# Designing a nanobody against ribosomal subunit interface protein

Target, ribosomal subunit interface protein from Pseudomonadota: MQIQFNTDESVDGREALGRHAEEVVQRVLGRFSDEVTRVEIHLSDVNGQKVGENDKRCLMEARVAGRQPVAVTDQANTLHQAIDGAAQKLKRSLDSTLGKLGEHKRTPPIPSSDDES

Starting nanobody, numbered sequentially along its chain: EVQLVESGGGLVQAGGSLRLFCAASGFTGIPPRMAWLRQAPGKRREWVAYIIDDGRTSYADSVRDRFTISRDNAKNTVSLQMNSLKPEDTAIYFCAAVESDDFVVNFDPDNFDHWGQGTQVTVSS

Predicted complex (target, then binder):
Amino acid sequence: MQIQFNTDESVDGREALGRHAEEVVQRVLGRFSDEVTRVEIHLSDVNGQKVGENDKRCLMEARVAGRQPVAVTDQANTLHQAIDGAAQKLKRSLDSTLGKLGEHKRTPPIPSSDDES
Amino acid sequence: EVQLVESGGGLVQAGGSLRLFCAASGFTGIPPRMAWLRQAPGKRREWVAYIIDDGRTSYADSVRDRFTISRDNAKNTVSLQMNSLKPEDTAIYFCAAVESDDFVVNFDPDNFDHWGQGTQVTVSS
Repeated sequence: MQIQFNTDESVDGREALGRHAEEVVQRVLGRFSDEVTRVEIHLSDVNGQKVGENDKRCLMEARVAGRQPVAVTDQANTLHQAIDGAAQKLKRSLDSTLGKLGEHKRTPPIPSSDDES
Repeated sequence: EVQLVESGGGLVQAGGSLRLFCAASGFTGIPPRMAWLRQAPGKRREWVAYIIDDGRTSYADSVRDRFTISRDNAKNTVSLQMNSLKPEDTAIYFCAAVESDDFVVNFDPDNFDHWGQGTQVTVSS
């Protein structure tokens, strides 16, 4: 599972946040590593649309083998909270989209042979 | 109460362009997350693009450099500019919205709170 981390210009502490985001994704989403090929993480400091609290946003997009991507967002008072919230939302969404695959990590679903010809 | 109304579909030749519109009404404010999905004959519904309330967008790989999603917050509309259309883009295009704080872009219809009726796009060669 590849993890890509991106921030916009408004975000400080990029390298430390990147390491933290990777650790959170590995811990929270590691059980999907056979199905999820890539997780893209985008952090931003939102100040143009909402005034006041909860101005930190994290978007996570998971690319799932053989399926369409799953994307979530979370907003919070801190980037660490936004990252954790987005990871938990993404976990719940992957559980719903993939069904019982977390229970069947040893034998991931194999697509039928329709694409071979 | 909540309504999504698509328009702008039609017949176009391959290589042509169309612009779809989705008018949202009945929301108490600007919907935080909106998406376009499509369903080709005999296939599952697939997402095409999404846009969130801060303007961030994402696209399916099959349309990435051909389609552009945008929104007009003053009118509560979302549009999809479709360029370089191919016969494989032929489908019913649906506008969908999520009111909850859980935004999920996938093919599961239960993850979207509201759907439009769809607008047909047909691309002939």

The structures here are computed, and every effect on binding is a prediction rather than a measurement.

## D54T/D108G

What happens when D54T/D108G removes negative charges from the binder's CDR2 and CDR3 loops? Predicted affinity falls. Neither the start nor this mutant can be placed reliably on the target, so contacts cannot explain why.

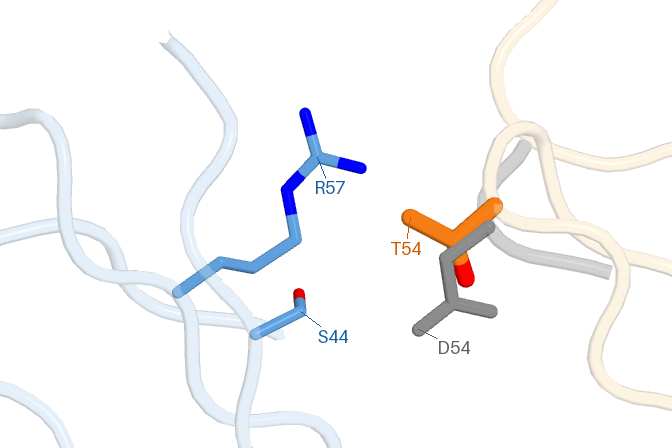
D54T near target Ser44 and Arg57, with the old binder overlaid on the new pose (old side chain gray, new orange, target residues blue). Each close-up shows one of several predicted models, with close polar atoms joined by dashes; only those that persist from model to model count as bonds in the text.

## I52H

How does I52H, a more polar side chain in CDR2, compare with the start? It ranks lower. The binding position remains uncertain, leaving the cause unknown.

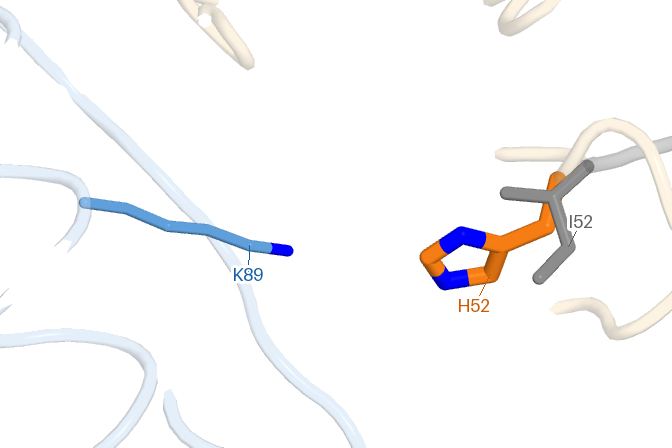
I52H with target Lys89, the old binder superimposed on the new pose.

## D108K

What does reversing a CDR3 charge with D108K do? It brings a predicted loss, again with no trustworthy contacts to interpret.

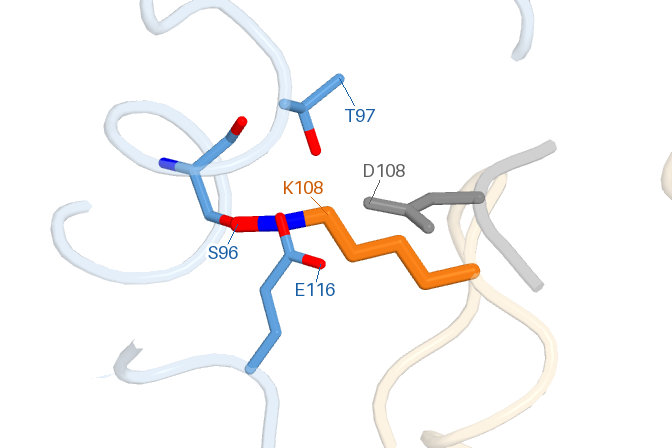
D108K with target Ser96, Thr97 and Glu116.

## Y50R/F103S

What if Y50R/F103S trades aromatic rings in CDR2 and CDR3 for polar side chains? The mutant ranks lower. Its placement is unresolved, and either change could be responsible.

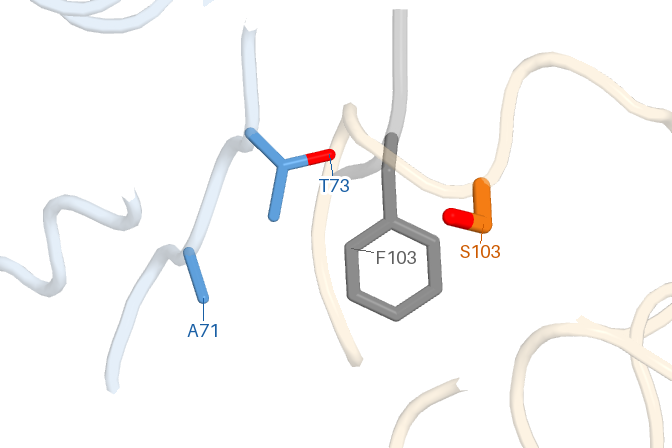
F103S with target Ala71 and Thr73.

## D54L

How does D54L, a hydrophobic replacement in CDR2, fare? Predicted affinity falls. With no dependable pose, the role of binder Asp54 is still unclear.

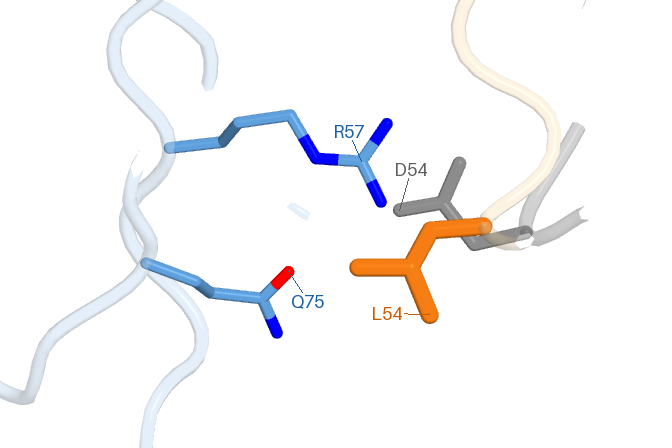
D54L with target Arg57 and Gln75, the old binder overlaid on the new pose.

## V105I

What comes of adding a carbon in CDR3 with V105I? The ranking is essentially unchanged and the pose still uncertain. The start remains the best design so far.

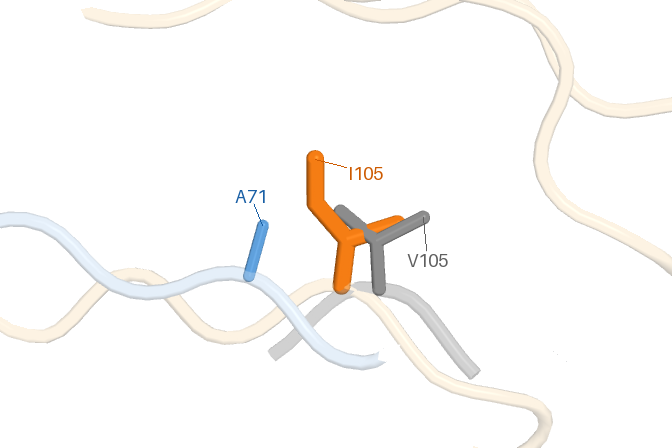
V105I with target Ala71.

## P109K

What happens when P109K replaces a CDR3 proline with lysine? Predicted affinity rises. The binder now takes a well-defined position, with its Lys109 hydrogen bonding to Ser96 on a target helix. That bond may help, as may freeing the loop from proline's rigid backbone. P109K is carried forward.

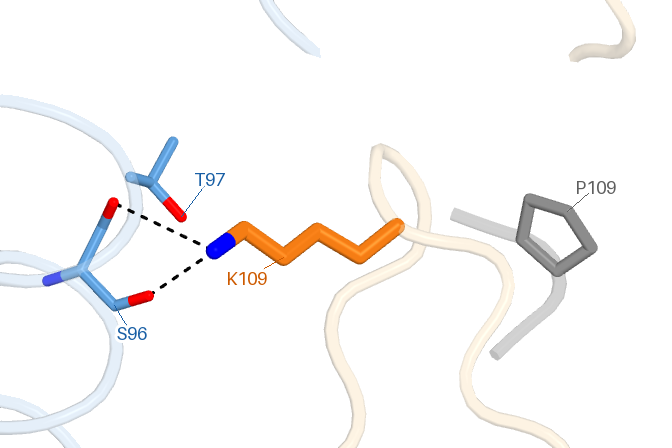
P109K with target Ser96 and Thr97, the old binder superimposed on the new pose.

## R56Y

How does R56Y in CDR2 compare with this new best design so far? It gives a large predicted gain. Binder Arg56 hydrogen bonds to target His42 and rests against His42 and Leu59, both on target strands. Tyr56 keeps that packing but bonds to target Glu40 instead, and binder Ile52 now meets Leu59 too. A flat, fairly rigid ring probably suits this patch better than a flexible charged chain. The change is kept.

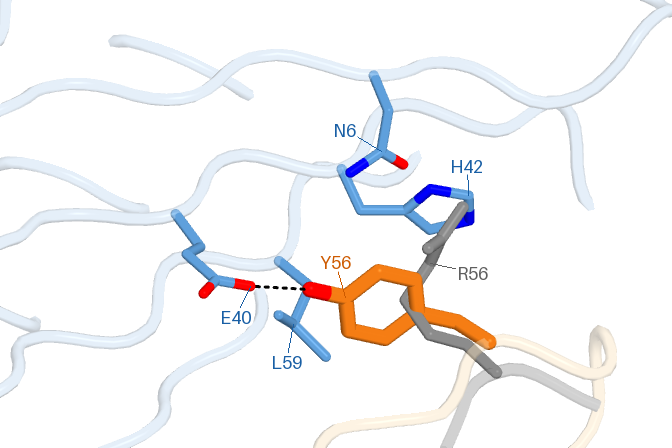
R56Y with target Asn6, Glu40, His42 and Leu59.

## D101H

What does D101H do in CDR3? The mutant ranks lower. Binder Asp101 hydrogen bonds through its backbone to target Thr73, whereas His101 only grazes that residue. Histidine has the same backbone, so its bulk or lack of negative charge may shift the loop.

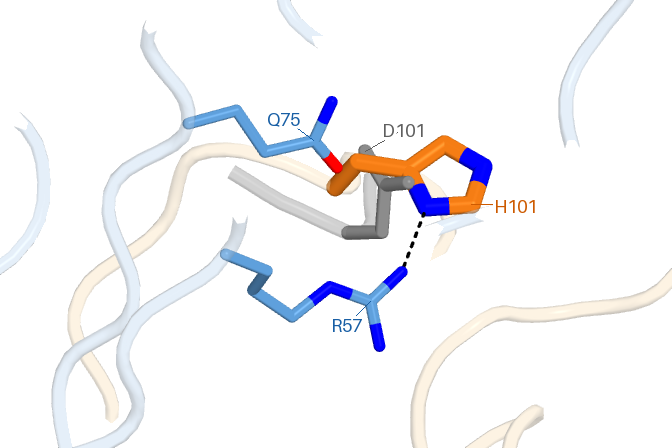
D101H with target Arg57 and Gln75.

## Y56L/D108Y

What if Y56L/D108Y removes a tyrosine from CDR2 and adds one to CDR3? Predicted affinity falls sharply. Binder Leu56 still touches target His42 but loses Glu40 and Leu59. Binder Tyr108 keeps the bond to the backbone of target Gln68 and reaches Val70 and Thr97, but gives up Asp108's salt bridge to target Arg67.

Elsewhere, binder Glu46 replaces Trp47 against Gln68, while binder Tyr50 and Ile52 lose their packing with target Glu61 and Leu59, respectively. A loosened CDR2 patch is a plausible cause, though neither change is tested alone.

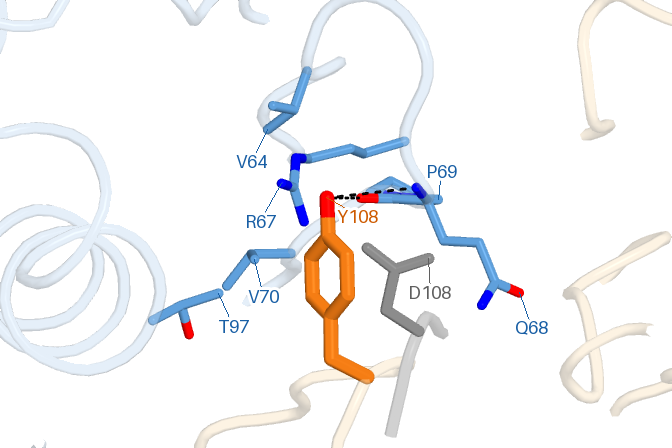
D108Y with target Arg67, Gln68, Val70 and Thr97.

## Y50R

How does the CDR2 change Y50R fare by itself? It ranks far lower. Binder Tyr50 hydrogen bonds to target Glu61 and lies against Glu61 and Ala71. Arg50 instead forms a salt bridge with Glu61 and leans on target Leu59.

Some contacts appear, including binder Phe103's backbone bond to target Thr73. However, binder Arg45 and Asp54 lose hydrogen bonds to target Gln68 and Ser44, respectively, and binder Tyr56 leaves Leu59. Pairing charges apparently cannot repay the lost ring and disturbed neighbors.

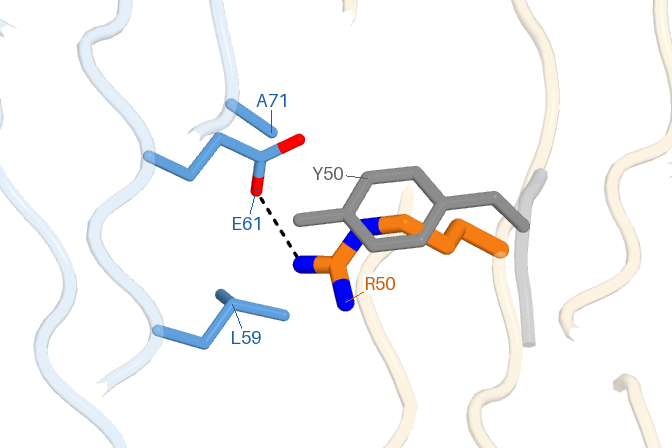
Y50R with target Leu59, Glu61 and Ala71.

## Y56T/D102N

What follows when Y56T/D102N shrinks a CDR2 side chain and neutralizes one in CDR3? The result is a predicted loss. Binder Thr56 still meets target His42 and Leu59, but the Glu40 bond goes, as does binder Ile52's contact with Leu59. Binder Asn102 escapes the like charge of target Asp74, yet its link to target Lys89 drops from a salt bridge to a hydrogen bond. Either change could account for the result.

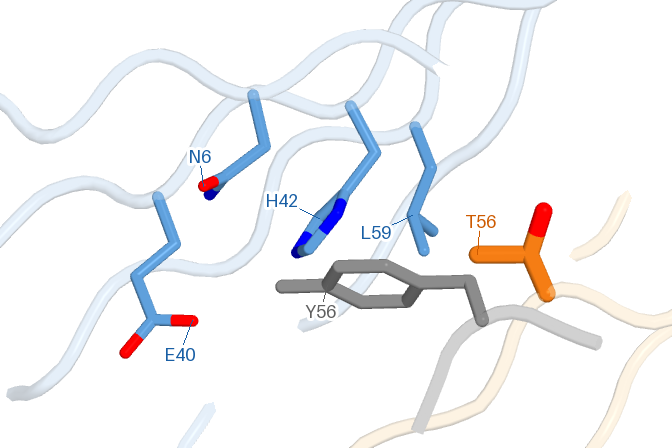
Y56T with target Asn6, Glu40, His42 and Leu59.

## D54K

What does the CDR2 charge reversal D54K bring? Predicted affinity falls. Binder Asp54 hydrogen bonds to target His42 and Ser44, while Lys54 finds no lasting partner. New packing between binder Asp53 and target Arg57 seems not to compensate. A short hydrogen bond acceptor likely fits this polar spot better than a long positive chain.

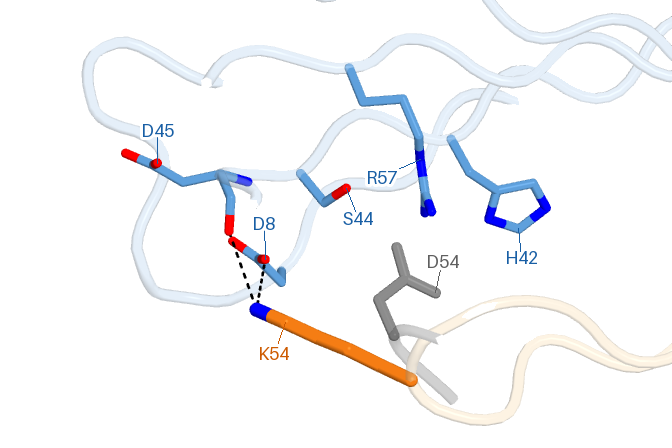
D54K with target His42, Ser44 and Arg57.

## N106F

How does a larger, hydrophobic side chain fare in CDR3 with N106F? It ranks lower. Binder Asn106 touches target Val70 and hydrogen bonds to target Thr97. Phe106 contacts both, plus target Arg67, but cannot make that bond. Binder Phe107 also loses its backbone pairing with target Pro69, and binder Trp47 and Tyr50 lose packing against target Gln68 and Ala71, respectively. The ring may push its neighbors out of place.

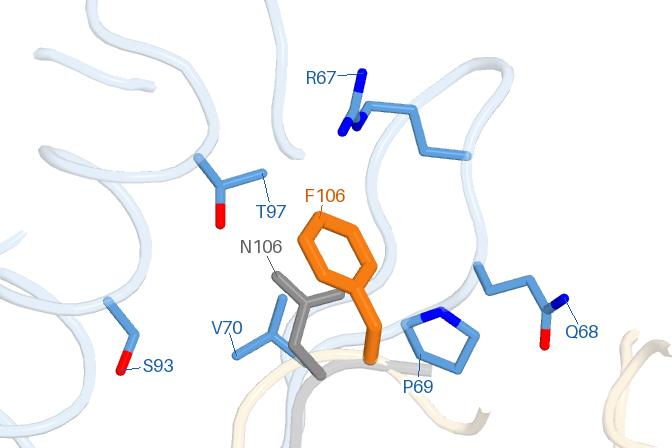
N106F with target Arg67, Pro69, Val70 and Thr97.

## R33M/V104T

What happens with R33M/V104T, which alters CDR1 and CDR3 together? There is a predicted gain. Binder position 33 stays marginal, with arginine brushing target Thr73 and methionine brushing target Ala71. Binder Thr104, similar in shape to valine, keeps the contact with target Val72.

The clearer differences lie nearby. Binder Phe103 gains packing against Val72 and a backbone bond to Thr73, while binder Asp108 gains a hydrogen bond to target Gln68 and stops packing against target Arg67. CDR3 may be seated better, though neither change can be credited alone. Both are carried forward.

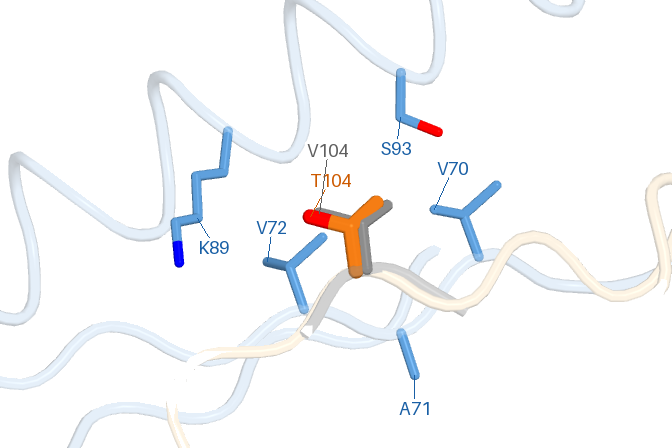
V104T with target Val70, Ala71, Val72, Lys89 and Ser93.

## V105W

What does a bulky ring do in CDR3 with V105W? Predicted affinity falls. Binder Trp105 keeps valine's backbone pairing with target Ala71 and adds packing there. However, binder Phe103 loses its packing with target Ala71 and Val72, and binder Asp108 loses its new bond to target Gln68. Tryptophan seems to crowd a surface that Phe103 already covers.

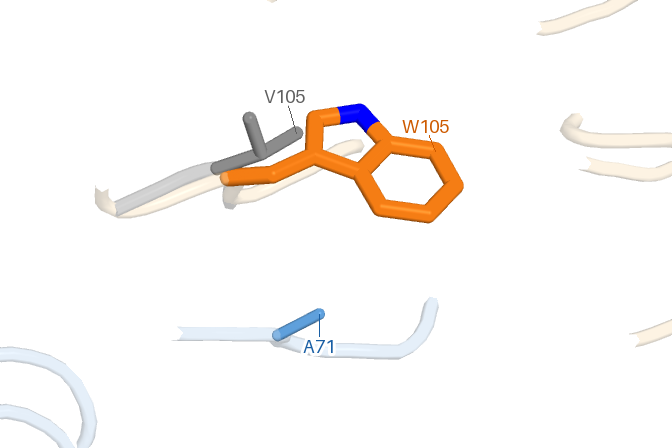
V105W with target Ala71.

## R33M/R56Y/V104T/P109K

The best design overall carries these changes and ranks far higher than the start, with a confidently modeled interface.

Its sequence is: EVQLVESGGGLVQAGGSLRLFCAASGFTGIPPMMAWLRQAPGKRREWVAYIIDDGYTSYADSVRDRFTISRDNAKNTVSLQMNSLKPEDTAIYFCAAVESDDFTVNFDKDNFDHWGQGTQVTVSS

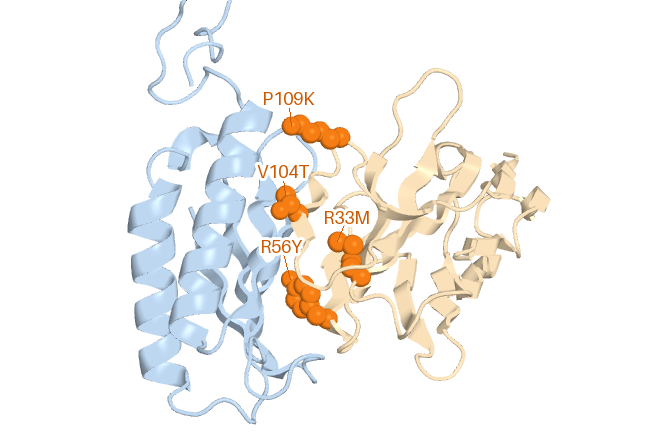
The final complex, with the target pale blue, the binder pale orange and side chains that differ from the start as orange spheres.

## What this target wants from a binder

The predictions favor a CDR3 that runs along target residues 68 to 75, with binder Phe103, Val105 and Phe107 pairing backbone to backbone with target Thr73, Ala71 and Pro69. Modest side chains suit binder positions 104 to 106, including an asparagine at 106 that bonds to target Thr97. Binder Asp101, Asp102 and Asp108 add polar links to target Gln75, Lys89 and Gln68. Lysine is preferred to proline at binder position 109, although its bond to target Ser96 is not among the final contacts.

In CDR2, the models favor tyrosine at 50, against target Glu61 and Ala71, and at 56, over target His42 and Leu59, with binder Ile52 alongside. Tyr56's packing persists in the final model, whereas its bond to target Glu40 does not appear. Binder Asp53 and Asp54 complement target Arg57, and the framework contributes through Arg45 and Trp47 at target Gln68 and Asp61 at target Arg63.

The predictions disfavor positive charge at binder positions 50 and 54, histidine at 101, and large rings at 105 and 106. They also disfavor smaller residues at 56, though these are tested only alongside other changes. Across these mutants, a new local contact tends to accompany a predicted loss when established packing and hydrogen bonds give way around it.